# Side chain by side chain: a minibinder for a bacterial acetyltransferase

The target, an acetyltransferase from Gammaproteobacteria (possibly a single domain of it): MFLKETRTGDLVDVIDMGSLINPFTRQVDVQYQSGEDLADPVTIDKQNLAFPSGEQLPECWINGYYRFKQG

The starting design, a 74-residue minibinder: SASLKDLLELKRLQKLAIRYYKKRGVTVTFEYYPKEDEVDMTIKNENGRTAALEKPGPIRTIISWLRLTVAAYQ

Modelled complex:
Amino acid sequence: MFLKETRTGDLVDVIDMGSLINPFTRQVDVQYQSGEDLADPVTIDKQNLAFPSGEQLPECWINGYYRFKQG
Amino acid sequence: SASLKDLLELKRLQKLAIRYYKKRGVTVTFEYYPKEDEVDMTIKNENGRTAALEKPGPIRTIISWLRLTVAAYQ
């Protein structure tokens, strides 16, 4: 699954979907799509990812850290 | 109010999502509030950590999240 790093706009391919959908896992292994060489997998924070459209990831994938938001 | 189609879709997606999260040691539960047309989604790690949405979400938002979850897990 391709996602976008919000800070850089770089595309990444998610390697382990189980980690992606698990709200108690903060990080996910990805491969950056540099366009020339396939990079080695790296572990990054899911909070820095969005869909390629710019839409936010579902809270149920990252919500393991929401406890007391009121609004 | 939620349509019958939305309620049936929610029920189908809940069953799949519960199975997928359970494989990762995560228990998810859902409570539907008919008057508000909202769903309270509670997320619990089997190791004792608990999280929940800060408030119930609209049924269509929860359906959208669950569709994405099912698609991602395939």

The site on the target is largely hydrophobic. One stretch presents Ile21, Pro23 and Phe24, and another Pro58, Glu59, Cys60 and Trp61. The binder meets them with side chains from its two helices and its strands.

The structures and outcomes here are computed, not measured, so read every effect on binding as a prediction. Each trial modifies the best design so far, called the reference, and is compared with it.

## The strands and the nearby loop

Trial 1. What does Ile43Phe do in the binder's second strand?

Prediction: Predicted affinity rises sharply, and this variant becomes the reference. Like isoleucine, phenylalanine rests against target Pro23, Phe24 and Cys60, but its broad ring probably fills the space better. Elsewhere, binder Asp40 gains a salt bridge to target Arg67, and binder Leu53 and Glu54 gain backbone hydrogen bonds to target Arg67 and Glu59, respectively.

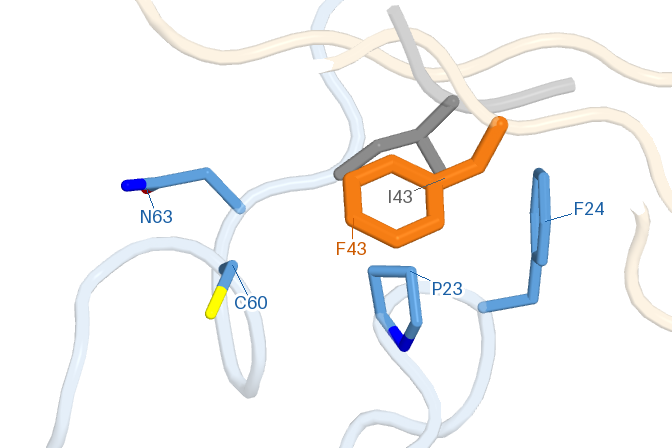
Ile43Phe beside target Pro23, Phe24 and Cys60, with the old side chain gray, the new one orange and target residues blue. These views use one predicted model apiece and draw its polar contacts as dashes; the description keeps to bonds found in a majority of the models.

Trial 2. How does Gly57Arg fare in the binder's loop?

Prediction: It ranks about the same and is not kept. Glycine has no lasting contact, whereas arginine forms a salt bridge with target Glu59. The cost of drawing both charges away from water may offset their attraction.

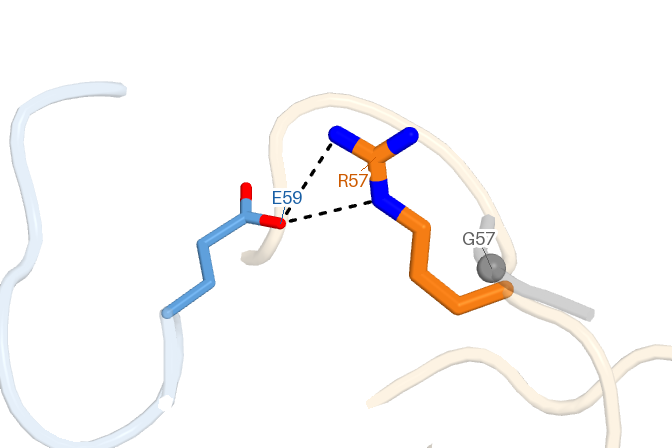
Gly57Arg with target Glu59.

Trial 3. What follows from Phe43Gln, back in the second strand?

Prediction: The variant ranks far lower, so Phe43 stays. It cannot be placed reliably on the target, leaving its contacts unknown. A polar amide is presumably a poor substitute for a ring against target Pro23, Phe24 and Cys60.

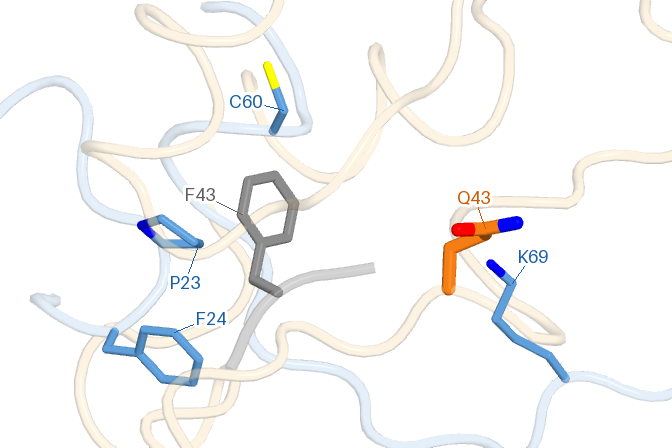
Phe43Gln laid onto the reference pose, with target Pro23, Phe24 and Cys60.

Trial 4. And Asn45Leu, further along that strand?

Prediction: Predicted affinity falls steeply, and the reference stands. Asparagine lies against target Phe24, while the leucine variant has no dependable binding pose. Leucine would ordinarily suit an aromatic neighbour, so that contact does not explain the result.

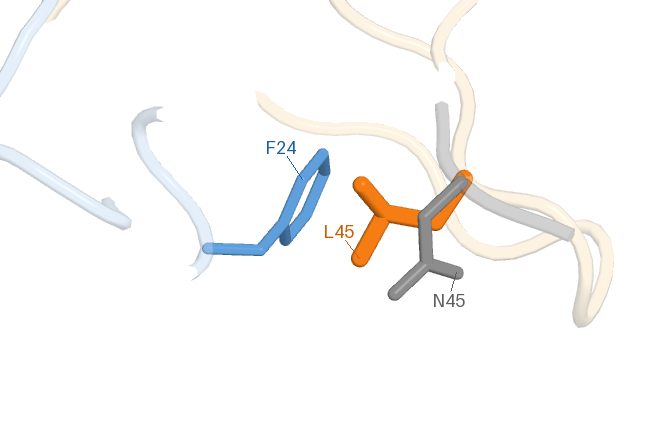
Asn45Leu superimposed on the reference pose, beside target Phe24.

## Around target Pro58 to Trp61

Trial 5. What is the effect of Leu68Asp in the binder's second helix?

Prediction: Predicted affinity is essentially unchanged, and Leu68 remains. Aspartate touches the same target residues, Phe51, Pro58 and Trp61. A charge is usually costly in such company, but contacts gained elsewhere may compensate: binder Asp40 pairs with target Lys69, and binder Ala72 meets target Met1.

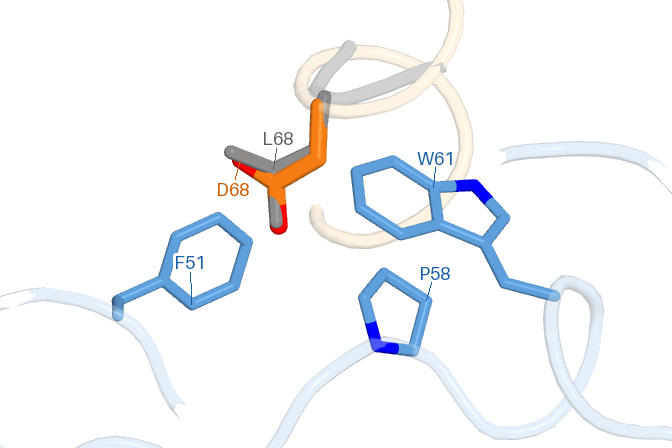
Leu68Asp among target Phe51, Pro58 and Trp61.

Trial 6. How does the binder's loop respond to Leu53Trp?

Prediction: The modelled interface deteriorates, and the change is dropped. Leucine sits against target Glu59 and Cys60, with a backbone hydrogen bond to Arg67. Tryptophan lies against target Tyr66 instead. Despite some new contacts elsewhere, the binder also loses the Asp40 salt bridge and the backbone bonds of Ala52 and Glu54, suggesting that the bulky ring shifts the fit.

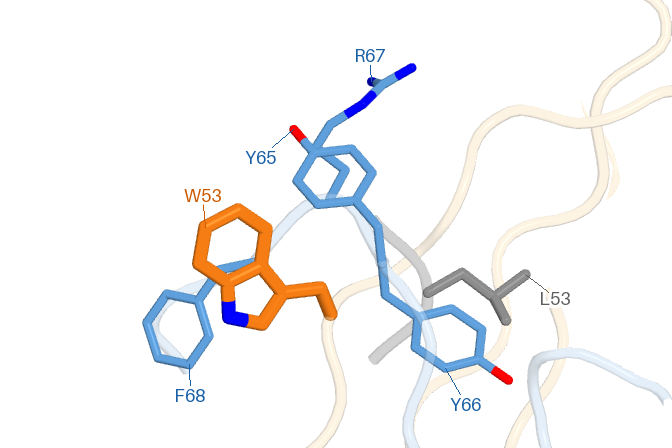
Leu53Trp with target Tyr65, Tyr66, Arg67 and Phe68, the old binder laid onto the new pose.

Trial 7. What about Leu53Tyr + Trp65Gln, in the loop and second helix?

Prediction: The pair is predicted to destabilize the complex greatly and is not adopted. Tyrosine keeps leucine's contacts with target Glu59 and Cys60, and hydrogen-bonds to the Cys60 backbone in place of the bond to Arg67. Binder Trp65 covers target Pro58, Glu59 and Cys60, but glutamine only grazes Pro58 and Cys60. Binder Ala52 and Glu54 also lose backbone bonds. Removing the tryptophan ring is a plausible cause, though neither change is tested alone.

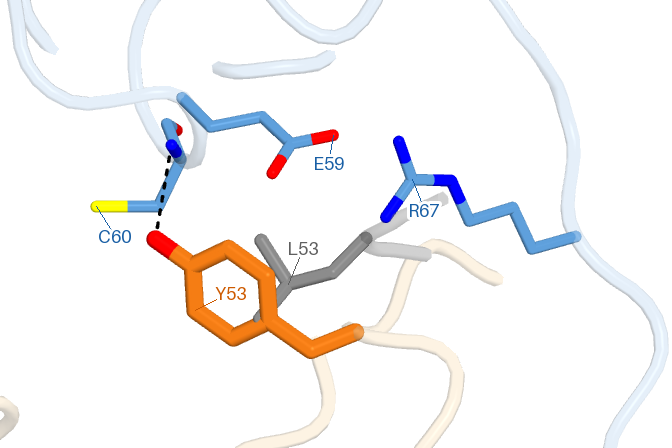
Leu53Tyr with target Glu59, Cys60 and Arg67.

Trial 8. Where does Leu53Lys + Leu68Phe, another loop and helix pairing, land?

Prediction: It ranks far lower, and both leucines stay. In the reference, binder Leu53 meets target Glu59 and Cys60, and binder Leu68 meets target Phe51, Pro58 and Trp61. The variant's placement is too uncertain to read contacts from, so the new charge, the larger ring or both could be responsible.

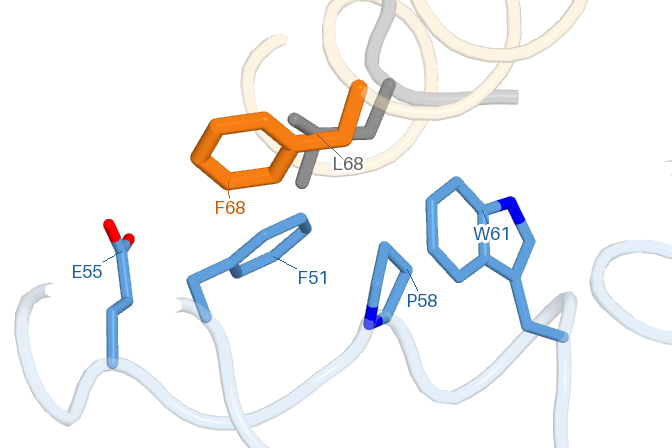
Leu68Phe with target Phe51, Pro58 and Trp61.

Trial 9. What happens with Met41Phe in the second strand?

Prediction: Predicted affinity is much lower, so Met41 is retained. Either side chain touches target Cys60, but with phenylalanine, binder Leu53 loses its backbone bond to target Arg67. Flexible methionine may fit where a rigid ring pushes its neighbours aside.

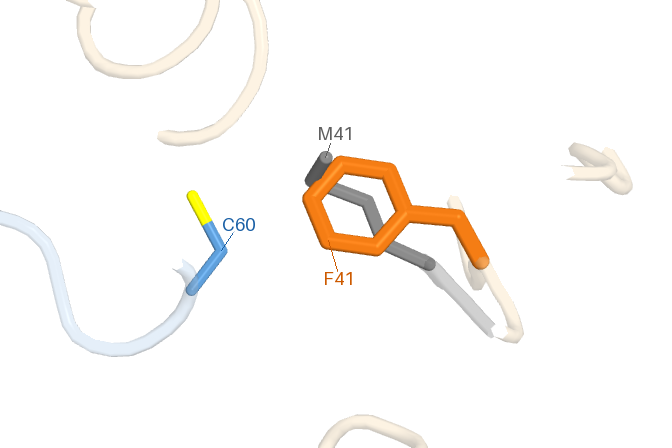
Met41Phe next to target Cys60.

## The first helix and target Ile21

Trial 10. What comes of Arg24Ile + Gly57Arg, in the binder's first helix and loop?

Prediction: Together they are predicted to stabilize the complex, and both enter the reference. Binder Arg24 touches only target Gly18, while isoleucine also reaches Ile21 and Asn22. Binder Arg57 again pairs with target Glu59, and binder Ala72 picks up target Met1. Since Gly57Arg alone is neutral in trial 2, the gain probably reflects isoleucine's nonpolar packing, although the changes may cooperate.

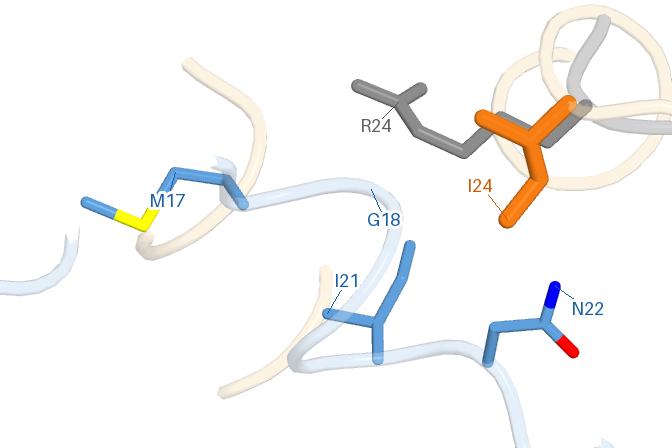
Arg24Ile with target Gly18, Ile21 and Asn22.

Trial 11. How does Tyr20Ile compare, a turn away on the same helix?

Prediction: It ranks higher and becomes the reference. Tyrosine makes no persistent contact, isoleucine merely brushes target Ile21, and binder Thr69 loses its packing against target Trp61. These contacts do not account for the gain.

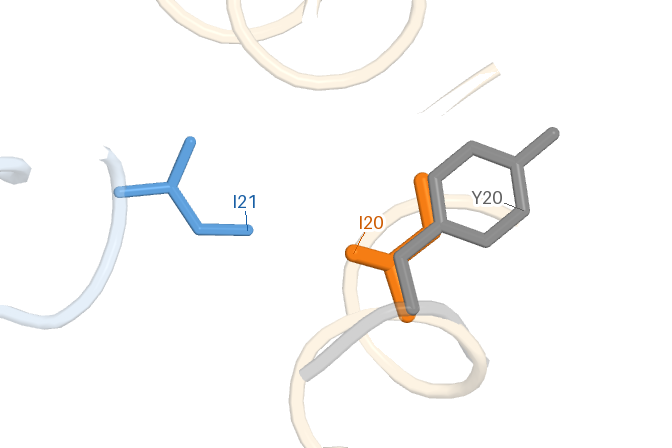
Tyr20Ile near target Ile21.

## The loop and strands facing target Glu59, Arg67 and Phe24

Trial 12. What does the charge reversal Lys55Glu do in the loop?

Prediction: Predicted affinity holds steady, and Lys55 stays. Both side chains only skim target Arg67, perhaps too lightly for their charge to matter.

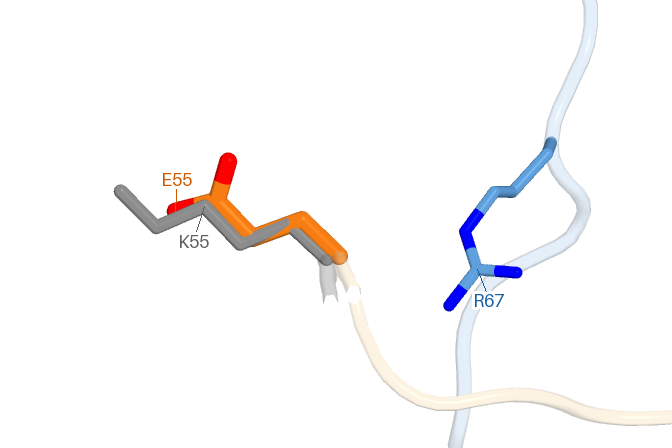
Lys55Glu near target Arg67.

Trial 13. And Arg57Lys, in the same loop?

Prediction: It ranks level with the reference, which keeps Arg57. Lysine preserves the positive charge and the salt bridge to target Glu59, consistent with the two being interchangeable here.

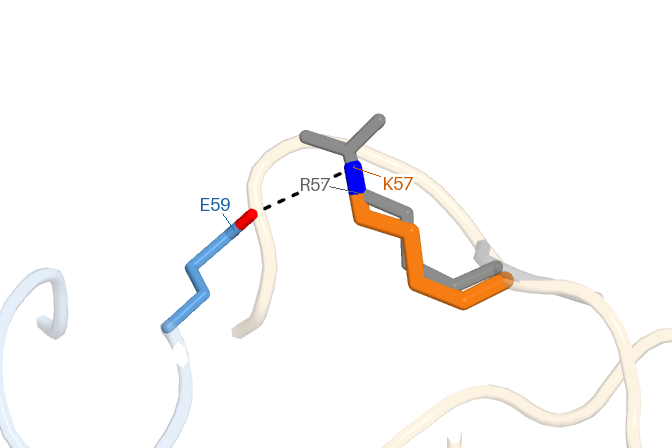
Arg57Lys with target Glu59.

Trial 14. How does Ala52Ser play out in the third strand?

Prediction: The modelled interface is about as good as before, and Ala52 remains. Alanine makes faint contact with target Arg67. Serine hydrogen-bonds to the backbone of target Tyr65 through both its own backbone and its hydroxyl, but these bonds may simply replace ones made to water.

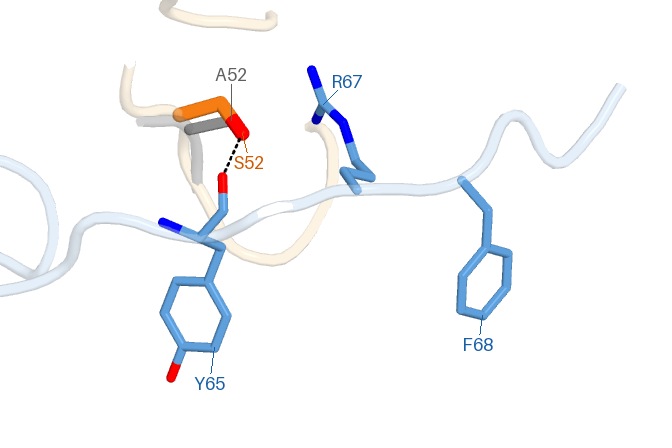
Ala52Ser with target Tyr65, Arg67 and Phe68.

Trial 15. What does Asn45Leu do in the second strand of the current reference?

Prediction: This time predicted affinity hardly moves, and Asn45 is kept. Leucine rests on target Phe24 just as asparagine does. Since trial 4, the binder has acquired Ile20, Ile24 and Arg57, which may help it tolerate the change. A substitution's effect can depend on the sequence around it.

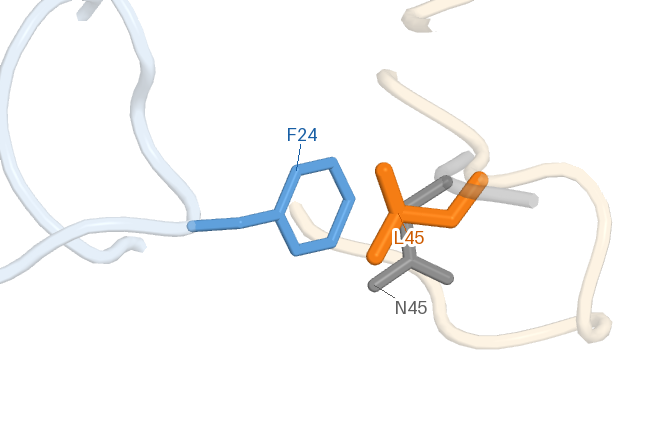
Asn45Leu beside target Phe24.

Trial 16. What is the result of Glu54Arg in the loop?

Prediction: The variant ranks much the same, leaving the reference in place. Arginine keeps the backbone bond to target Glu59 and replaces a close approach of negative charges with packing. It also touches and hydrogen-bonds to target Tyr65, while binder Thr69 regains its packing on target Trp61. The contacts look more favorable and leave the flat outcome unexplained.

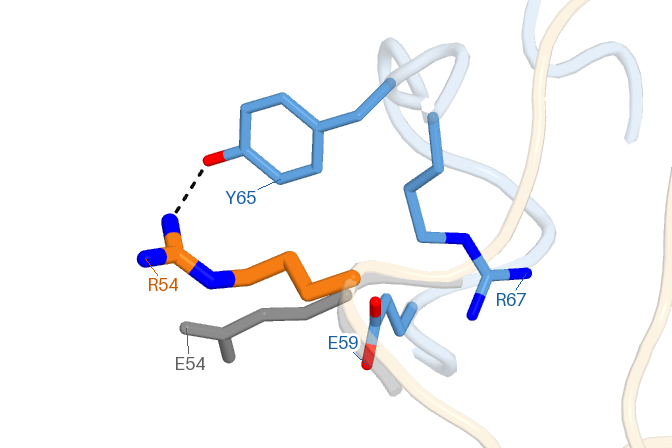
Glu54Arg with target Glu59, Tyr65 and Arg67.

## The whole interface

The best design comes from trial 11. It carries Tyr20Ile + Arg24Ile + Ile43Phe + Gly57Arg and ranks far higher than the start, with a confidently modelled interface.

Its sequence: SASLKDLLELKRLQKLAIRIYKKIGVTVTFEYYPKEDEVDMTFKNENGRTAALEKPRPIRTIISWLRLTVAAYQ

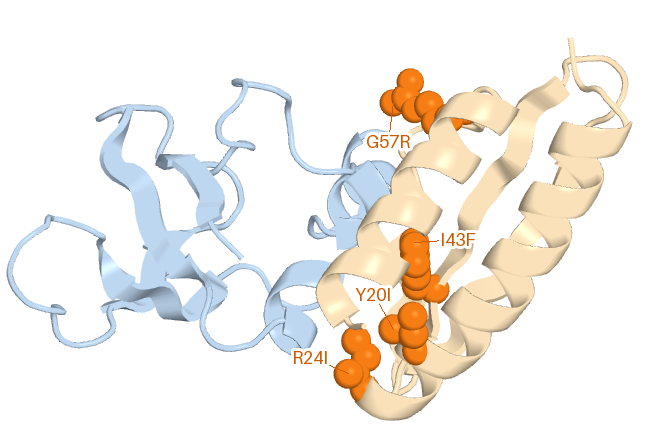
The final complex, with the target pale blue, the binder pale orange and side chains that differ from the start as orange spheres.

The predictions favor a well-fitted hydrophobic face. On the binder's strands, that means aromatic Phe43 against target Pro23, Phe24 and Cys60, with flexible Met41 alongside. On the first helix, they favor isoleucine at positions 20 and 24, near the place where binder Tyr21 bonds to the backbone of target Ile21. Binder Leu53 and Trp65 cover target Glu59 and Cys60 and look worth preserving, though the evidence for Trp65 comes from a paired change.

The substitutions to avoid, by these predictions, are polar glutamine at binder position 43 and bulky rings at 41 or 53, while leucine at 45 is risky in some backgrounds. Adjusting charges or adding hydrogen bonds at positions 52, 54, 55 and 57 does little alone. For this target, the predictions favor fitting the nonpolar side chains first while preserving the loop's backbone hydrogen bonds.